# Changing a minibinder against hydroxymyristoyl-ACP dehydratase

The target is hydroxymyristoyl-ACP dehydratase from Bacteroidales.

Target sequence: MMLLNDFYQITEQASQAFRIRLNPAHEIYRAHFPGQPITPGVCQIQLVTELLSQLLDAEATLTDCKNVKYLSVVRPEETPELTVRFAKLACEEDTCRASVVLEDGDRVFSKMSLTCHVVRRHTDLQ

Starting binder: MEEIFKIFNKEEFGPFLEIILQSPIYAELFEKLYKIMKKNNPDKSEEEILKIVLELIYGIDFLQ

Predicted complex (target, then binder):
Amino acid sequence: MMLLNDFYQITEQASQAFRIRLNPAHEIYRAHFPGQPITPGVCQIQLVTELLSQLLDAEATLTDCKNVKYLSVVRPEETPELTVRFAKLACEEDTCRASVVLEDGDRVFSKMSLTCHVVRRHTDLQ
Amino acid sequence: MEEIFKIFNKEEFGPFLEIILQSPIYAELFEKLYKIMKKNNPDKSEEEILKIVLELIYGIDFLQ
Repeated sequence: MMLLNDFYQITEQASQAFRIRLNPAHEIYRAHFPGQPITPGVCQIQLVTELLSQLLDAEATLTDCKNVKYLSVVRPEETPELTVRFAKLACEEDTCRASVVLEDGDRVFSKMSLTCHVVRRHTDLQ
Repeated sequence: MEEIFKIFNKEEFGPFLEIILQSPIYAELFEKLYKIMKKNNPDKSEEEILKIVLELIYGIDFLQ
């Protein structure tokens, strides 16, 4: 499943960061929560995984997440744009570990540590 | 998803699971994360894994 271009879109990309715009009309906000859209934590984890795949130009599949801290509530109607910054990124063979911060200006929304399995895109290995 | 709902105490976890079940996308993301945490924590009970996953989903340390 992909949240990209449904739940959010990329508006800018830097060397180890993305600027994104959330979709406050997304169907998930009817459940979470009626009358008060709040970006679910699992959606933050998922979109970070998708952005890592974009950054690496590879398929990154989440295999573990640790030290997830939600420091401020993401309200897409109030802060529709935010930055996803890969503060640390260490890749060894087919495993990548990333320390990621979701923020807007001086406001930090969340921090997380992800471990992903990475598959390079090679069509000749069939 | 109904299988997961049957495992857990409705009084403690029911309200959180009901929110997740109202959205097919949310339910799919919940199940994906549950499977990852279950694989990485083979010695933990399914209830303990649910607590870990709900904490990751809602960002609330309500389980202390």

Every structure and binding outcome here is a prediction from a computed model of the interface, not a measurement.

## The surface around target Val42 and Met1

Problem: Does I57H hurt binding compared with the starting design, the first reference?

Solution: No, predicted binding is essentially unchanged, and the reference stays. In binder helix 4, Ile57 rests against target Val42 and shares a backbone hydrogen bond with target Gly41. Histidine hydrogen-bonds to both backbones and reaches target Pro40, but contacts elsewhere shift, with binder Tyr58 leaving target His32. The gains and losses may cancel.

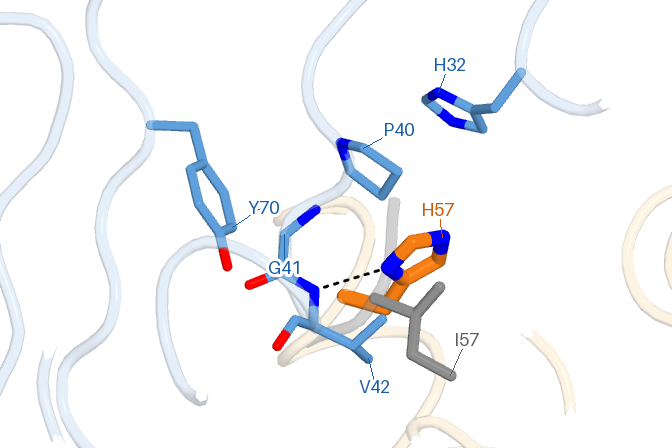
I57H, with the old side chain gray, the new one orange, and target residues including Pro40, Gly41 and Val42 blue. These views use one predicted model apiece and draw its polar contacts as dashes; only those that persist from model to model count as bonds in the text.

Problem: Does E28Y strengthen binding to the target?

Solution: No, modelled binding stays about the same, so the change is dropped. Glu28, in binder helix 3, touches target Met1, whereas tyrosine meets target Met2. This looks like an even trade at the target's N-terminus.

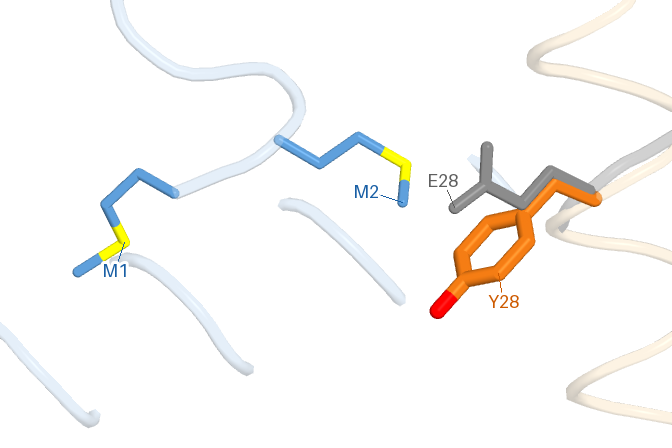
E28Y beside target Met1 and Met2.

Problem: Suppose someone swaps in Y26L. Is that an upgrade for binding?

Solution: Yes, a large predicted upgrade, and this mutant becomes the reference. In binder helix 3, Tyr26 lies against target Ile28, His32, Pro40 and Val42. Leucine keeps the Ile28 and Pro40 contacts, and binder Ile25 now reaches target Ile28 too. A compact aliphatic side chain may fit this largely nonpolar patch better than a bulky phenol, letting the helix settle.

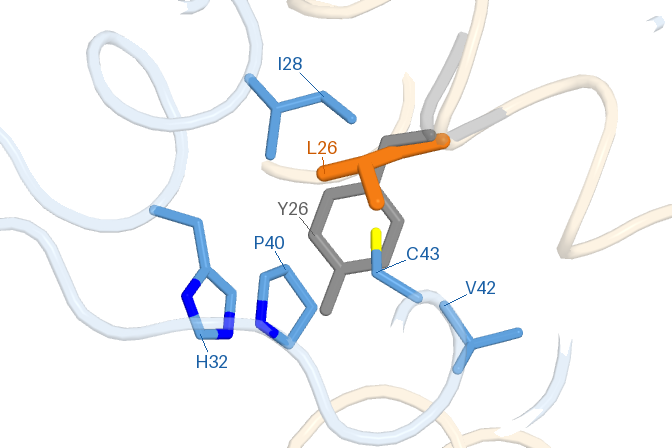
Y26L among target Ile28, His32, Pro40 and Val42.

Problem: Up, down or flat: how does L33F affect binding?

Solution: Up, in the prediction, making Y26L/L33F the reference. Leu33, further along binder helix 3, only grazes target Val42, Leu62 and Cys65. Phenylalanine sits against target Val42, Ile45 and Leu62, while binder Leu56 gives up its contact with that isoleucine. The ring probably fills hydrophobic space that leucine leaves open.

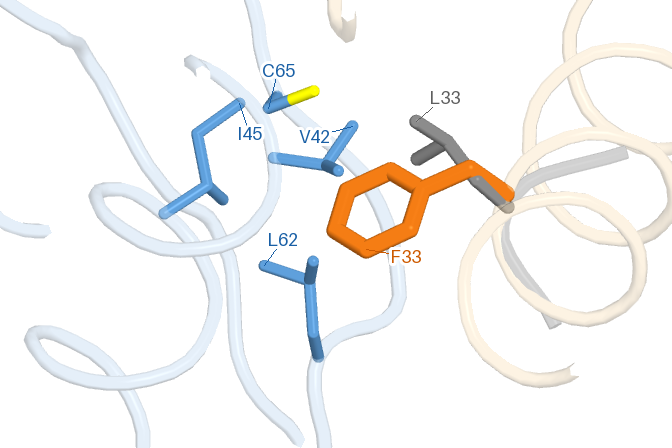
L33F with target Val42, Ile45, Leu62 and Cys65.

## Binder helices 1 and 4 and the C-terminal loop

Problem: Is binding preserved in the E3I mutant?

Solution: Yes, computed binding is essentially preserved, and the reference stands. Neither glutamate nor isoleucine at this site in binder helix 1 makes lasting contact with the target, which may be why losing the charge matters little.

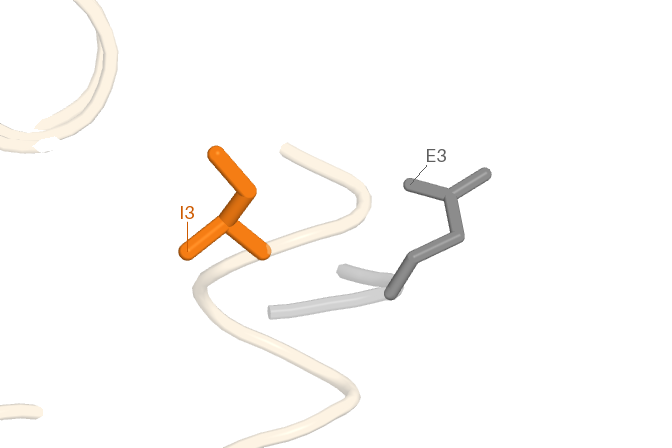
E3I, with the old binder laid onto the new pose and no target residue near enough to draw.

Problem: Does the I57L mutant gain or lose affinity compared with the reference?

Solution: Neither; predicted affinity is conserved, and binder Ile57 stays. Leucine repeats both the contact with target Val42 and the backbone hydrogen bond to target Gly41. A main-chain bond needs no particular side chain, which could help explain why histidine is also tolerated.

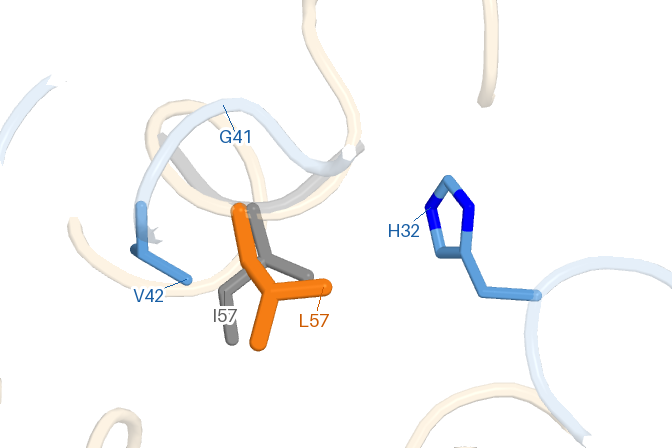
I57L near target His32, Gly41 and Val42.

Problem: Does Y58H hurt binding?

Solution: Yes, it hurts predicted binding and is set aside. Tyr58, in binder helix 4, leans on His32 and Phe33 in a target loop. Histidine still touches target His32 and adds a hydrogen bond to it, but loses target Phe33. The new bond apparently cannot replace tyrosine's broader aromatic contact.

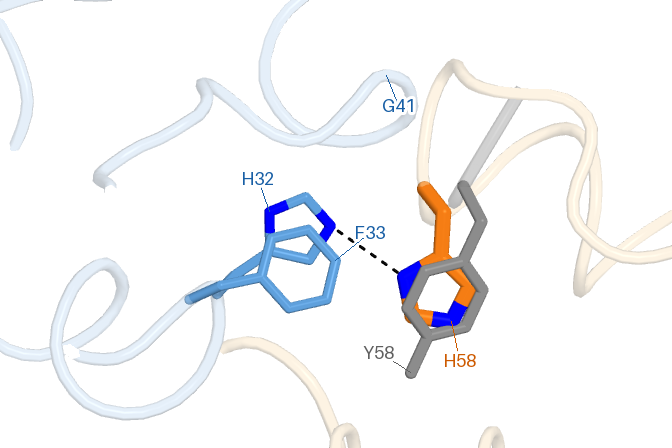
Y58H with target His32, Phe33 and Gly41.

Problem: Does G59Y strengthen binding?

Solution: No, modelled binding stays about the same, and the reference keeps glycine. Gly59, in the loop after binder helix 4, just brushes target Tyr70. Tyrosine contacts target Thr39, Pro40, Gly41, Tyr70 and Val73, and hydrogen-bonds to target Gln44 and the backbones of Thr39 and Val74. Binder Leu26 meanwhile parts from target Ile28, but the contacts do not clearly explain why so much new interaction brings no benefit.

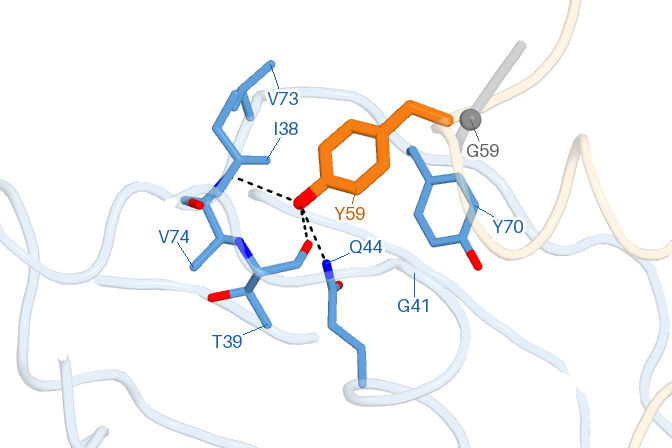
G59Y among target Thr39, Gly41, Gln44, Tyr70, Val73 and Val74.

## Binder helix 3 along target Gln46 and Leu62

Problem: Suppose L29F is swapped in. Would that be an upgrade?

Solution: No, a predicted downgrade, so leucine stays. Binder Leu29 nestles against target Met1, Val42, Cys43 and Gln46. Phenylalanine gains target Leu3 but loses Cys43. The flat ring may fit the target helix less well than branched leucine, even though the same change helps a turn away at binder position 33.

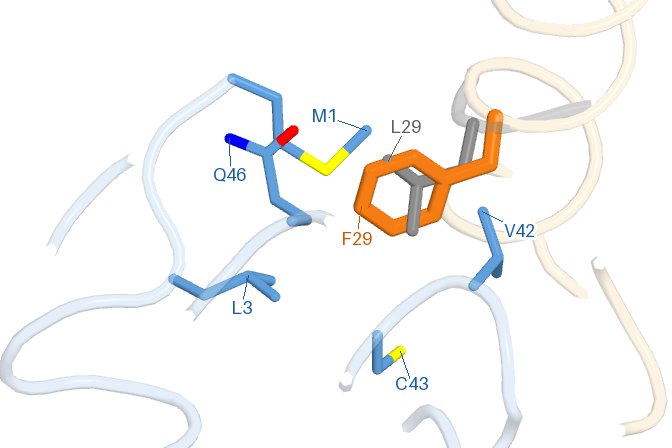
L29F with target Met1, Leu3, Val42, Cys43 and Gln46.

Problem: Up, down or flat: what does M37S do to binding?

Solution: Flat, as computed, and the change is not kept. Binder Met37 only skims target Asp64 and Cys65, and the shorter serine has no persistent contact. Methionine seems to contribute little here.

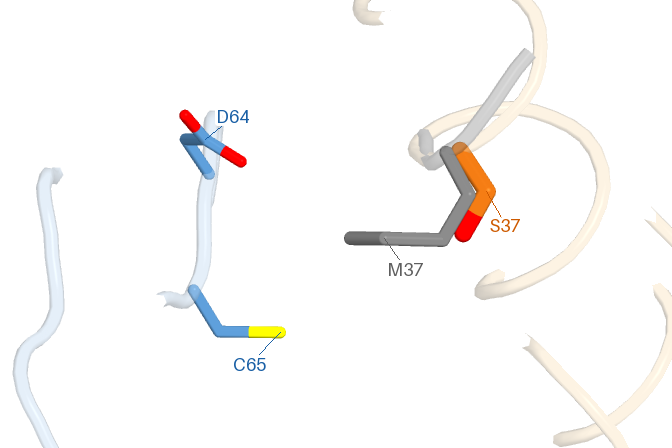
M37S near target Asp64 and Cys65.

Problem: Is binding preserved in the L29P mutant?

Solution: No, predicted binding is greatly reduced, and the reference holds. Proline keeps leucine's contacts with target Met1 and Val42 but loses Cys43 and Gln46. The hydrogen bond from binder Lys32 to target Gln46 also disappears, as does binder Glu28's contact with target Met1. Proline lacks the backbone NH that a helix uses for hydrogen bonding, so it probably distorts helix 3 and displaces its neighbours.

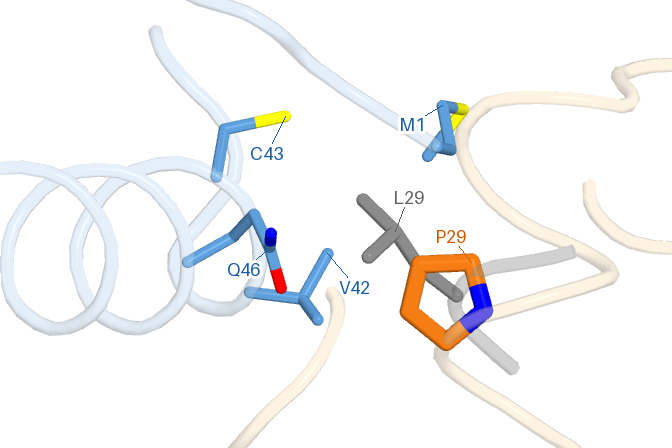
L29P beside target Met1, Val42, Cys43 and Gln46.

Problem: Does the I36P mutant gain or lose affinity relative to the reference?

Solution: It loses a great deal of predicted affinity and is discarded. Binder Ile36 rests on Leu62 in a target strand, while proline has no stable partner. A turn further on, binder Asn40 loses its hydrogen bonds to target Asp64 and the backbone of target Thr63. A disturbed helix is again the likely reason that the damage spreads.

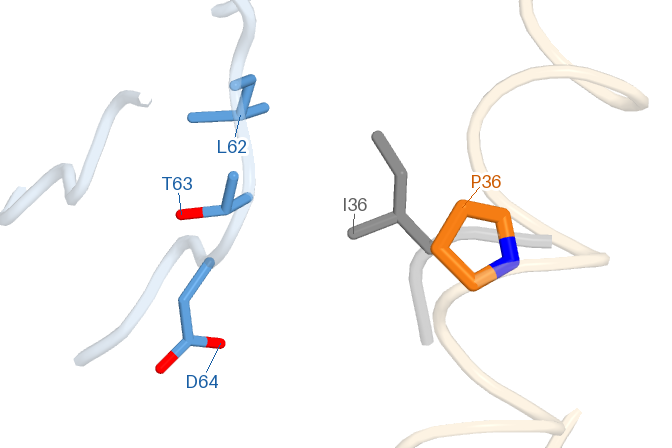
I36P with target Leu62, Thr63 and Asp64.

## The target's His32 loop and N-terminus

Problem: Does Y58W hurt binding?

Solution: Yes, modelled binding suffers, so binder Tyr58 remains. Like tyrosine, tryptophan touches target His32 and Phe33, and it adds a hydrogen bond to the histidine. These contacts do not explain the loss, though the larger ring may sit less comfortably.

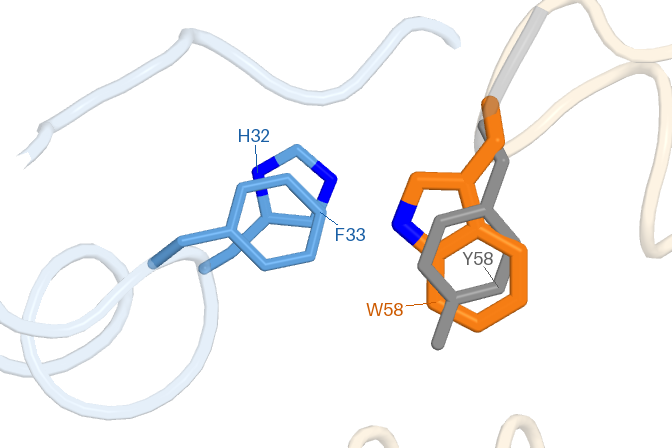
Y58W beside target His32 and Phe33.

Problem: Does I19V strengthen binding?

Solution: No, binding is predicted to stay about the same, and the reference is unchanged. Ile19, in binder helix 2, meets target Ala31 and Phe33, while the shorter valine reaches only the alanine. Contact with target Phe33 appears dispensable from this position.

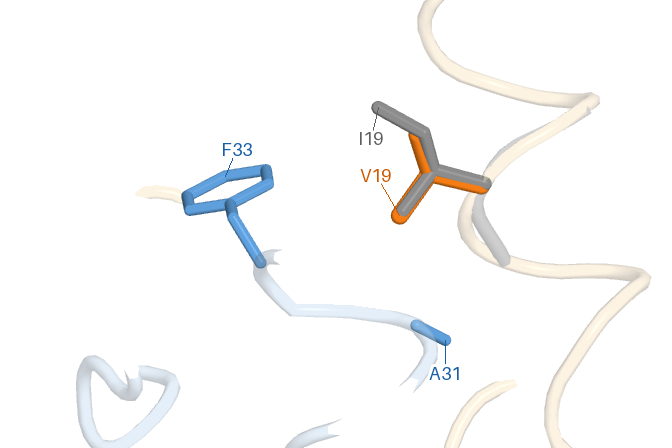
I19V with target Ala31 and Phe33.

Problem: Suppose someone swaps in Y58Q. Is that an upgrade?

Solution: No, a computed downgrade, and it is not carried forward. Glutamine makes a backbone hydrogen bond to target His32 but gives up tyrosine's packing against target His32 and Phe33. Binder Asn40 also loses its hydrogen bond to target Asp64. Taken with histidine and tryptophan, this suggests that tyrosine's size and shape matter more here than an added hydrogen bond.

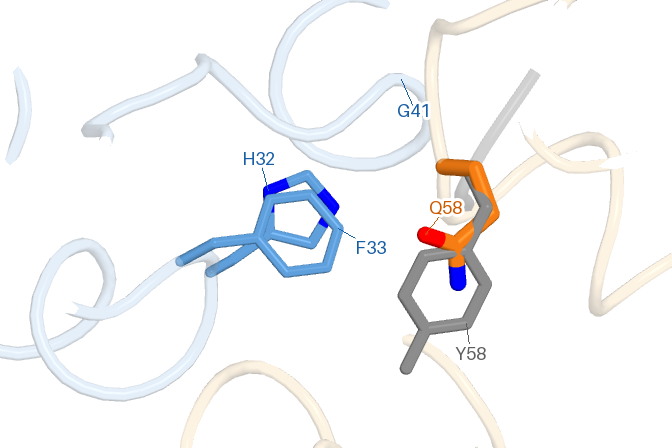
Y58Q near target His32, Phe33 and Gly41.

Problem: Up, down or flat: how does E28F affect binding?

Solution: Flat, by prediction, so binder Glu28 stays. Glutamate and phenylalanine both touch target Met1. As with tyrosine, a ring brings no clear advantage, perhaps because the end of the target chain offers no firm pocket.

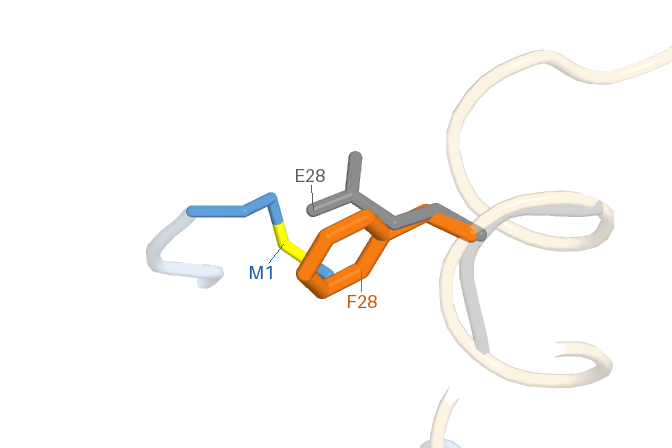
E28F beside target Met1.

## The whole interface

The best design is Y26L/L33F. It is predicted to bind far better than the start, and its interface is modelled with confidence.

Final binder: MEEIFKIFNKEEFGPFLEIILQSPILAELFEKFYKIMKKNNPDKSEEEILKIVLELIYGIDFLQ

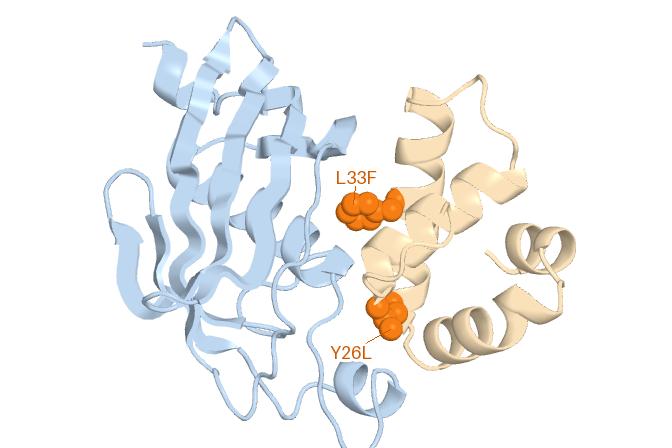
The final complex, with the target pale blue, the binder pale orange, and the changed binder side chains Leu26 and Phe33 as orange spheres.

The predictions favor an unbroken binder helix 3 with hydrophobic side chains sized to each site. Leucine at binder position 26 suits target Ile28 and Pro40, and also touches target His32 in the final model. Leucine at 29 suits target Val42, Cys43 and Gln46, while position 33 benefits from phenylalanine's reach toward target Val42, Ile45 and Leu62. Binder Ile36 continues this face. Binder Lys32 and Asn40 add hydrogen bonds, though no mutant tests either directly.

In binder helix 4, the predictions favor tyrosine at 58, against target His32 and Phe33. Binder position 57 accepts isoleucine, leucine or histidine, each hydrogen-bonded to the backbone of target Gly41. The changes tried at binder positions 3, 19, 28, 37 and 59 make little predicted difference.

The models argue against proline at binder positions 29 and 36, tyrosine at 26, phenylalanine at 29, and histidine, glutamine or tryptophan at 58. They appear to reward a well-fitting side chain more than extra contacts or hydrogen bonds.